Client: My target is a class I SAM-dependent methyltransferase from Actinomycetes, possibly just one domain. The site is an exposed strand edge and its neighboring sheet, and the binder is a 74-residue minibinder.

Target: MGDHRSVEDLHAPPALNHPPASFELIMLFAVLTCVPSDTAQRELTAELHRLLAPGGVLYVSDLMLQTDDHHKDRYHRSPAGTPYGVFTTTDGAVCRHHDREHLRGLLADFDLTAERRLEVPTMNGSRATAVQLLAHRR

Starting binder: MKNKDFIIFSSNDGGPGGSDGLSFIIAIPKRADLKEKIKAIEKILSNEELYKNLTEEQKEILKAFYKKYLKKLK

Consultant: Binder residues Phe24 to Lys30 pair with the target's backbone from Ser22 to Phe29, while the binder's last helix lies across target Leu25, Met27 and Tyr59. These structures, and every effect on binding, come from computational prediction, not experiment.

Client: With that binder as the current lead, what do L22F, S23W and I28Y do?

Consultant: The mutant ranks far worse and has no reliable pose. Originally, binder Leu22 and Ser23 sit beside target Ala30, and Ile28 lies against target Leu25. Three added aromatics may crowd the paired strand.

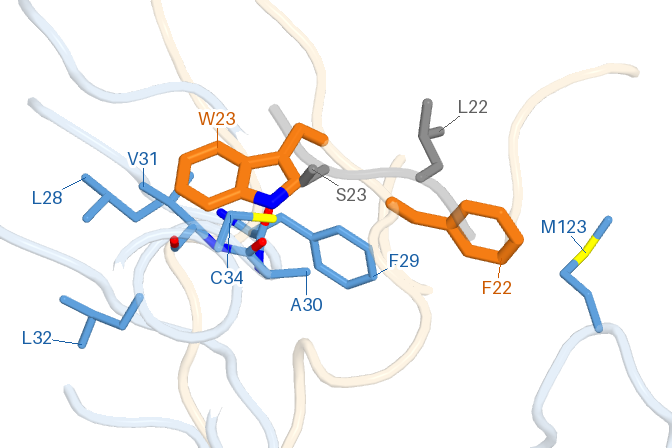
S23W and L22F overlaid on the earlier pose near target Phe29 and Ala30, with old side chains gray, new ones orange and target residues blue. Each close-up shows one of several predicted models, with close polar atoms joined by dashes; the text goes by what most predictions agree on, which may be fewer bonds.

Client: What about F6Y and A27L?

Consultant: Computed binding goes down. Binder Tyr6 gains target His18, and Leu27 reaches target Ile26 as well as Phe23. But the pose moves and binder Phe9 leaves target Pro13, so the added contacts may come at the expense of fit.

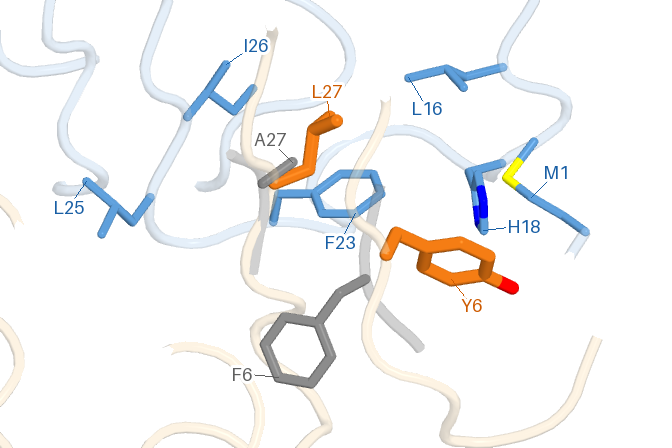
A27L and F6Y with target His18, Phe23 and Ile26.

Client: And F9Y with F24Y?

Consultant: The ranking hardly moves. Binder Tyr24 keeps the backbone bond and packing with target Phe29. Tyr9 only grazes target Leu16, whereas phenylalanine also covered Leu10, Ala12 and Pro13, suggesting that this loop contact is dispensable.

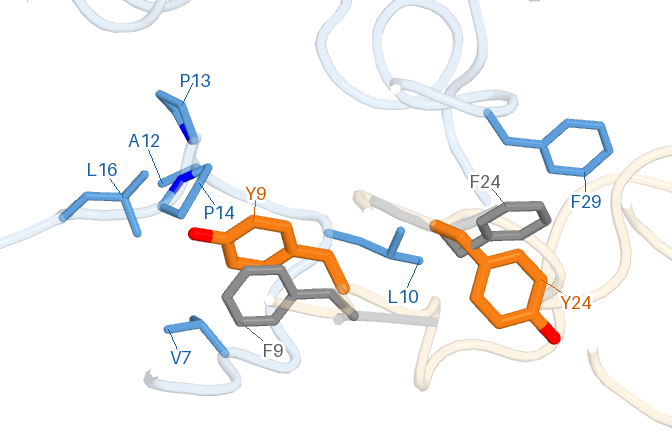
F9Y and F24Y with target Leu10, Pro13, Leu16 and Phe29.

Client: How does F24L with F65H fare?

Consultant: It is predicted to bind much worse. Binder Leu24 still holds target Phe29, but His65 gives up the packing on target Glu24 and Leu25, and the binder shifts. Replacing a hydrophobic ring with a smaller, polar one is the likelier cause.

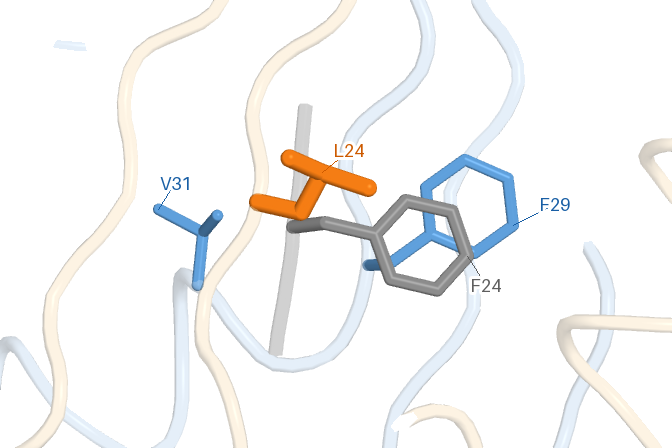
F24L beside target Phe29 and Val31.

Client: What happens with A27E and N53D?

Consultant: They are predicted to destabilize the complex severely, leaving the pose uncertain. Binder Ala27 normally rests on target Phe23, and Asn53 skims target Phe29. Putting carboxylates beside these nonpolar rings could be costly.

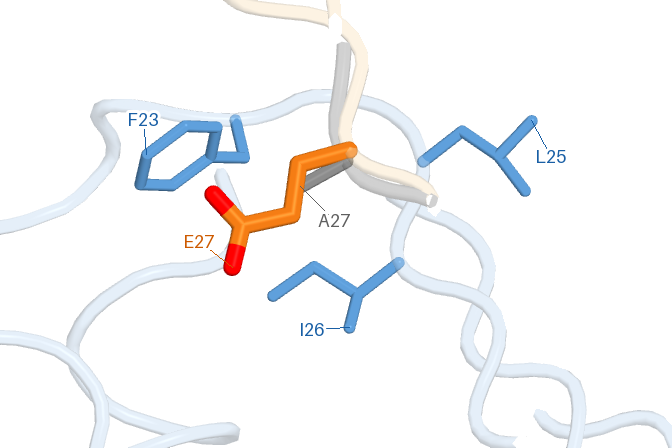
A27E near target Phe23, Leu25 and Ile26.

Client: And S23A, I26K and K30M?

Consultant: Computed binding falls sharply, with no dependable pose. In the current lead, binder Ser23 touches target Ala30, Ile26 pairs with and packs against target Met27, and Lys30 bonds to the backbone of target Ser22. A charge beside Met27 is one plausible problem.

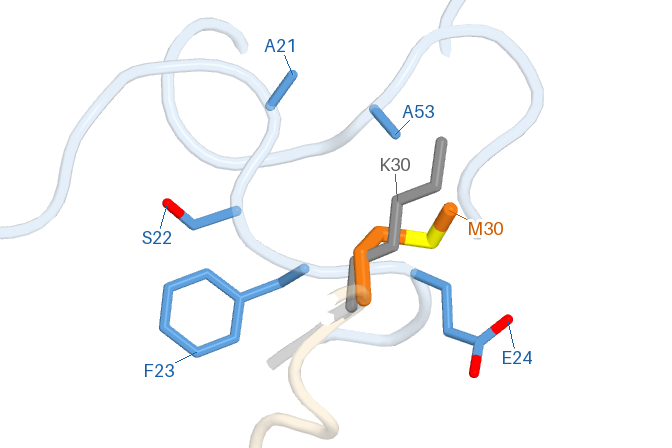
K30M near target Ser22, Phe23 and Glu24.

Client: What about I26T with I61L?

Consultant: This mutant ranks far worse, and its placement is unresolved. Both binder isoleucines cover target Met27, with Ile61 also touching Leu25 and Tyr59. Threonine keeps the branching that suits a strand, but may offer too little nonpolar surface.

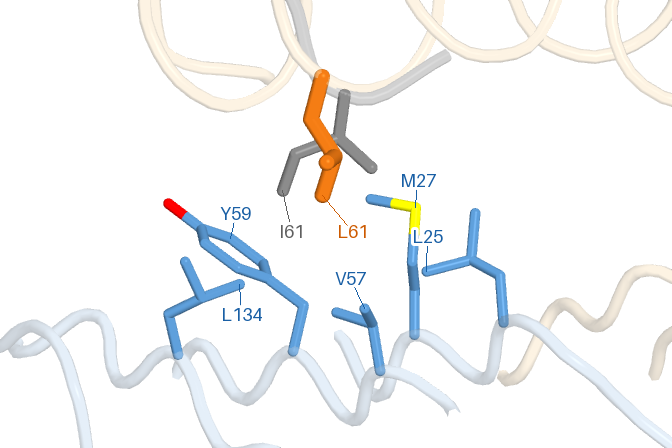
I61L among target Leu25, Met27 and Tyr59.

Client: How about Q58W and F65L?

Consultant: Predicted binding is worse. Binder Trp58 spreads beyond target Met27 and Tyr59 to Leu28, Phe29, Val60 and Ser61, hydrogen-bonding to the last. However, Leu65 scarcely reaches target Leu25, and binder Thr55 and Glu57 let go of Tyr59. The bulky ring may displace the helix.

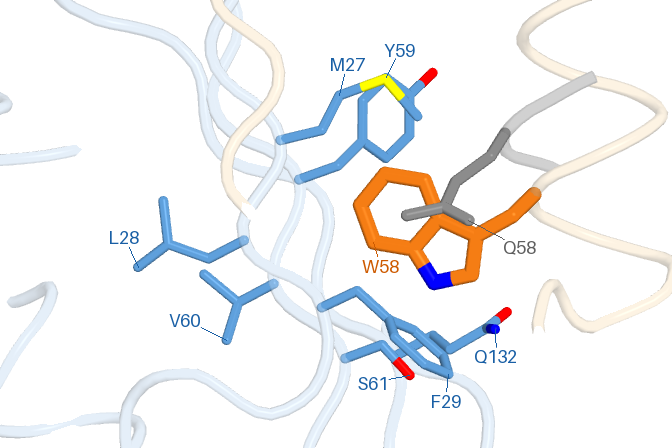
Q58W with target Met27, Phe29, Tyr59 and Ser61.

Client: And F65M with K68R?

Consultant: Computed binding drops steeply. Binder Met65 only brushes target Glu24 and Leu25, and Arg68 loses lysine's faint contact with Glu24. As the pose shifts, binder Ile61 also leaves Leu25. A flexible chain seems a poor substitute for the ring.

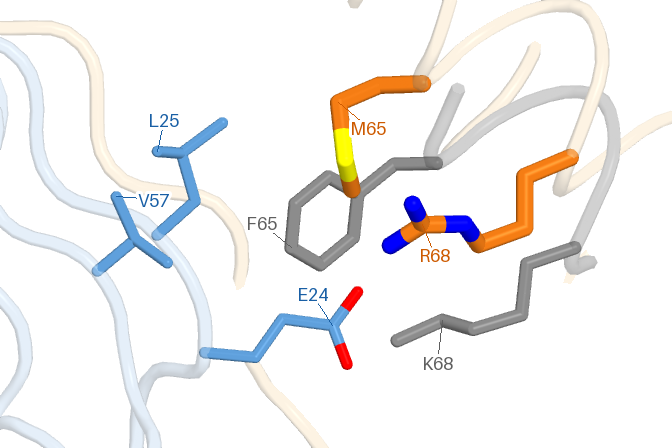
F65M and K68R near target Glu24, Leu25 and Val57.

Client: What do F24D and T55G give?

Consultant: A mutant that ranks worse. Binder Asp24 retains the contacts with target Phe29. Gly55 trades threonine's contacts with target Phe29 and Tyr59 for a backbone bond to Gln132, and binder Glu57 loses its salt bridge to target Arg116. Either edit could be responsible, since both remove nonpolar surface.

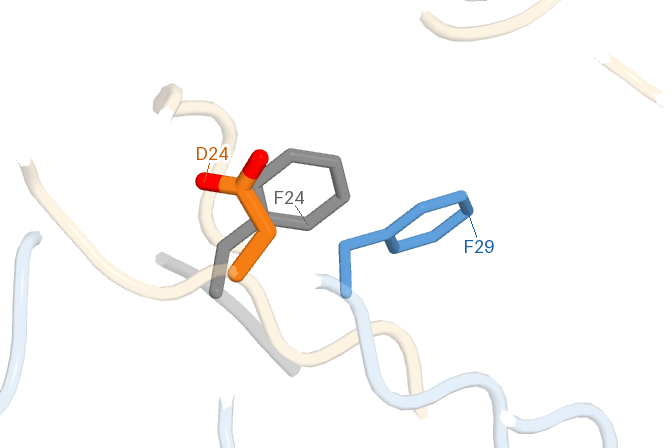
F24D beside target Phe29.

Client: What about S19E with Q58L?

Consultant: This mutant is predicted to bind far better and becomes the current lead. Binder position 19 moves from grazing target Asp91 to packing on Thr122. Leu58 meets target Met27 and Tyr59 as glutamine did, but probably suits their hydrophobic surface better. The binder resettles, bringing Ile26 and Leu50 onto target Phe29 and giving Asn53 a backbone bond to target Arg116. Neither edit can take the credit alone.

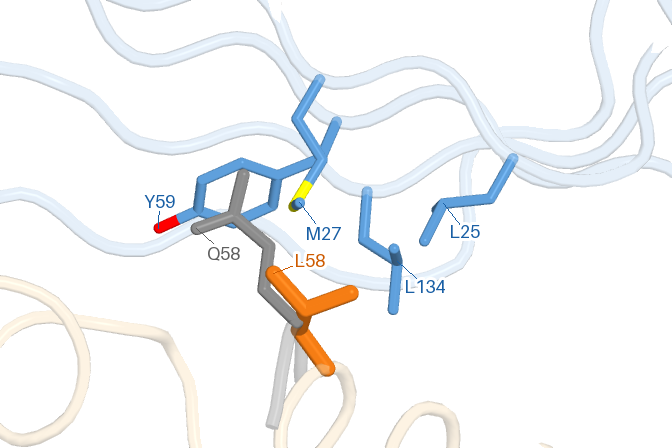
Q58L with target Leu25, Met27, Tyr59 and Leu134, the old binder overlaid on the new pose.

Client: On that background, what do I8Q and F24I do?

Consultant: Computed binding stays about level. Binder position 8 loses target Arg5, while Ile24 preserves the backbone bond and packing with target Phe29. Position 24 apparently need not be aromatic.

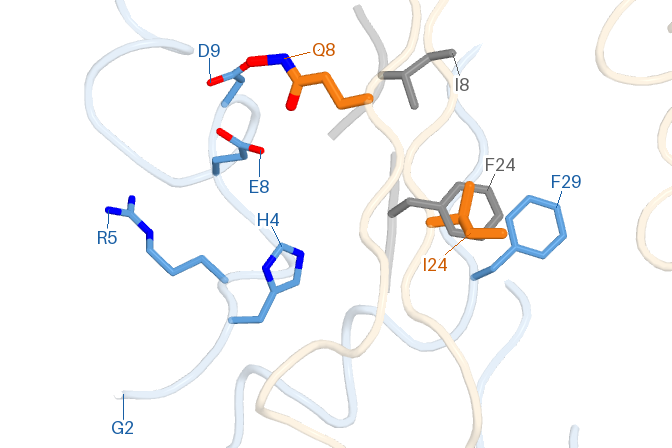
F24I and I8Q with target Arg5 and Phe29.

Client: And S23Y with F65A?

Consultant: They are predicted to destabilize the complex greatly. Binder Tyr23 adds target Val31 and Cys34 but gives up serine's hydrogen bond to Ala30. Ala65 no longer reaches target Glu24, which also loses its salt bridge with binder Lys68 and its packing with Tyr69. The ring at 65 may brace this end of the helix.

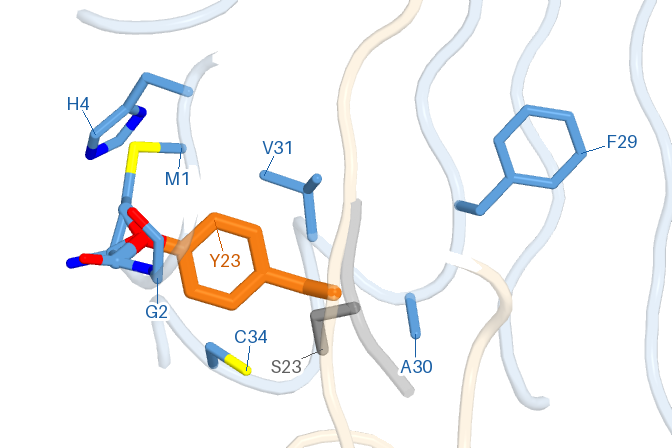
S23Y with target Ala30, Val31 and Cys34.

Client: How do D20V, P29I and K30M fare?

Consultant: They rank much worse, without a trustworthy pose. In the current lead, binder Asp20 skims target Met123, Pro29 rests on target Phe23, and Lys30 pairs with target Ser22. Losing proline's rigidity could loosen the strand's end, though the edits cannot be separated.

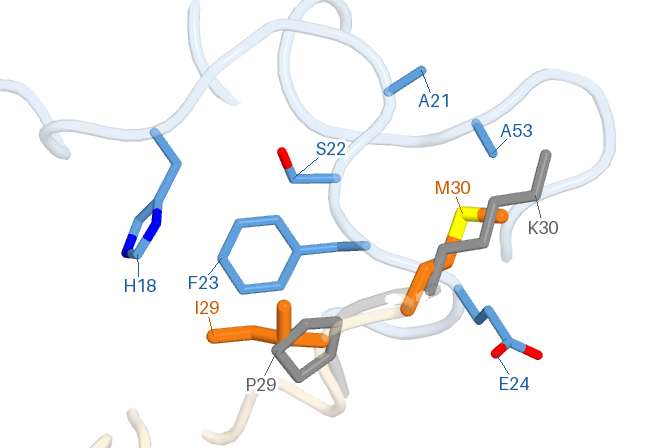
K30M and P29I near target Ser22, Phe23 and Glu24.

Client: What about I44H, E57S and Y69K?

Consultant: Computed binding plunges, and no clear pose emerges. The edits replace binder Ile44 against target Met27, Glu57 against target Ala114, and Tyr69, which hydrogen-bonds to target Glu24. Histidine may be too polar for the Met27 patch, and lysine may not reproduce tyrosine's fit.

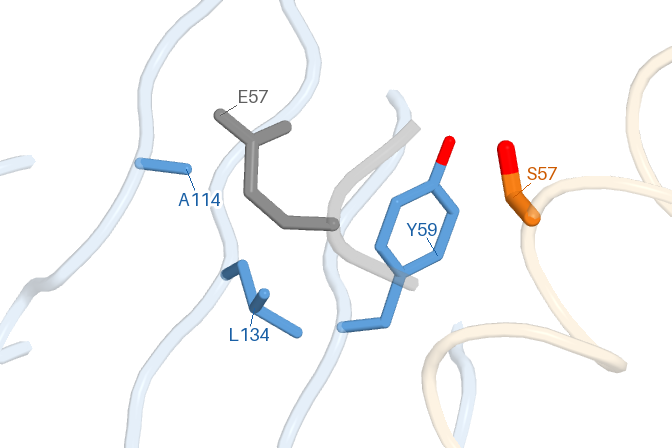
E57S overlaid on the earlier pose near target Tyr59, Ala114 and Leu134.

Client: And L22V with I61D?

Consultant: The mutant ranks about the same. Binder position 22 remains marginal beside target Phe29 and Ala30. Asp61 keeps target Val57 and exchanges packing on Leu134 for a hydrogen bond to His136, which may offset the loss.

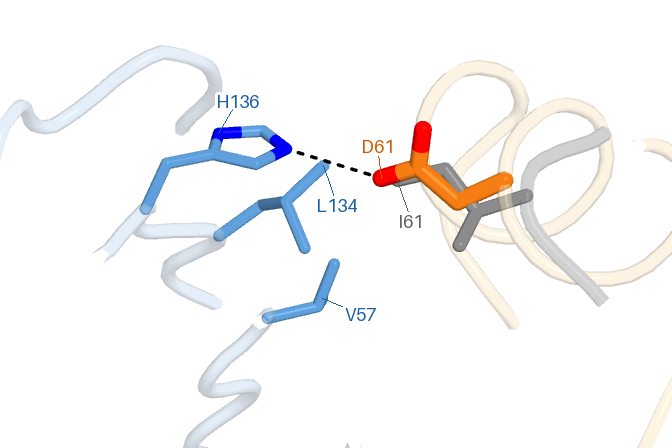
I61D with target Val57, Leu134 and His136.

Client: What follows from I26L, K43V and I61M?

Consultant: Much worse predicted binding. Binder Leu26 keeps target Met27 but loses Phe29, and binder Thr55 slips off target Tyr59. Met61 retains target Val57 and Leu134, while position 43 stays off the interface. Isoleucine's shape may matter at 26, but these contacts don't explain so large a drop.

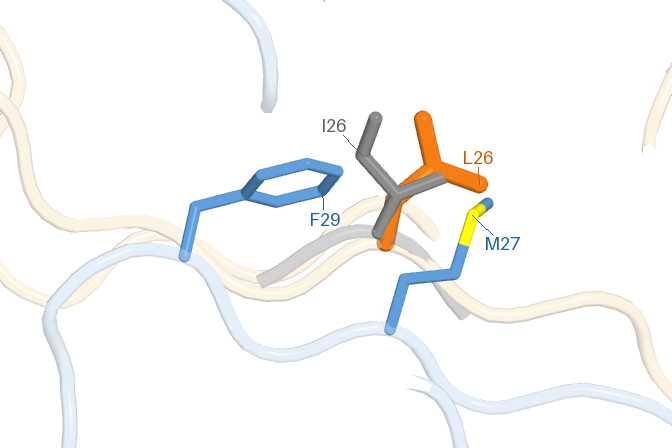
I26L beside target Met27 and Phe29.

Client: How about K30S and L50Y?

Consultant: Computed binding goes far down. Binder Ser30 keeps the backbone bond to target Ser22, but Tyr50 loses leucine's packing on target Phe29, and binder Asn53 releases target Arg116. Tyrosine may be too bulky there, although losing the lysine could also contribute.

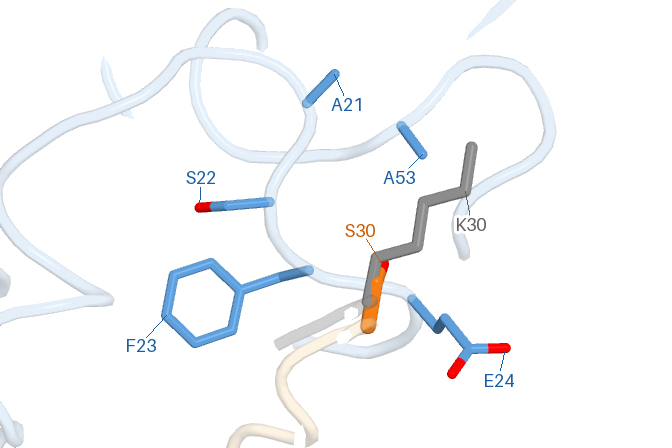
K30S near target Ser22, Phe23 and Glu24.

Client: And I8K, P16S and T55L?

Consultant: Together they are predicted to stabilize the complex, giving a new current lead. Binder positions 8 and 16 give up target Arg5 and Phe87. Leu55 keeps threonine's packing on target Tyr59 and Gln132, adds Ala114, Arg116 and Leu134, and makes a backbone bond to Tyr59. Binder Phe65 also settles onto target Leu25 and Val57. Leucine filling that space is the likeliest explanation, though it is not isolated.

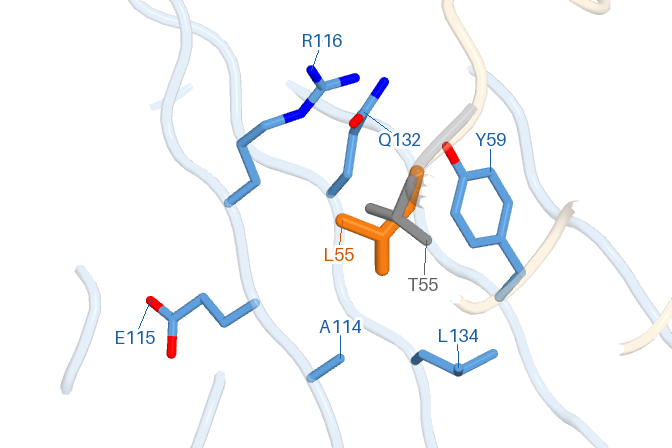
T55L among target Tyr59, Ala114, Arg116, Gln132 and Leu134.

Client: Which design is best overall?

Consultant: That one, carrying I8K, P16S, S19E, T55L and Q58L. It ranks far better than the start, with a confidently predicted interface.

Final binder: MKNKDFIKFSSNDGGSGGEDGLSFIIAIPKRADLKEKIKAIEKILSNEELYKNLLEELKEILKAFYKKYLKKLK

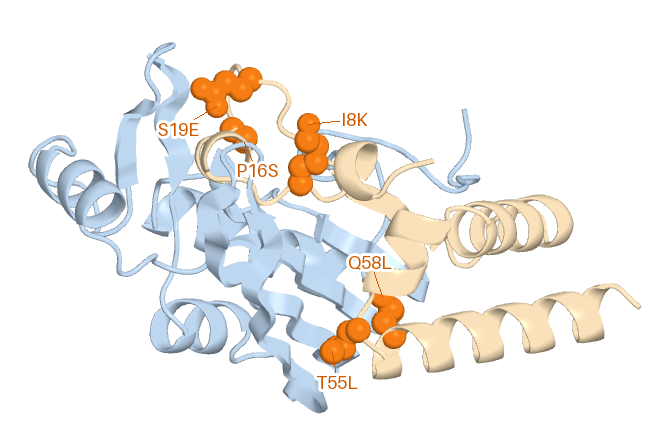
The final complex, with the target pale blue, the binder pale orange and side chains that differ from the start as orange spheres.

Client: So what does this target want from a binder?

Consultant: The predictions favor a strand paired along target Ser22 to Phe29, backed by hydrophobic side chains over the sheet. On the strand, they favor binder Ile26 against target Met27 and Phe29, compact Ala27 and Pro29 against target Phe23, and retaining Ser23 and Lys30 at the ends. Over the sheet, they favor leucines at binder positions 50, 55 and 58, covering target Phe29, Tyr59, Met27 and Leu134. Binder Phe65 belongs over target Leu25 and Val57, with Lys68 and Tyr69 as polar partners for target Glu24.

There is some freedom: binder position 24 accepts tyrosine or isoleucine, and 61 accepts aspartate near target His136. The predictions argue against replacing Ile26 or Phe65, putting charge at 26 or 27, or adding large aromatics at 23, 50 or 58. All of this rests on combined edits, so each single-position preference is an inference.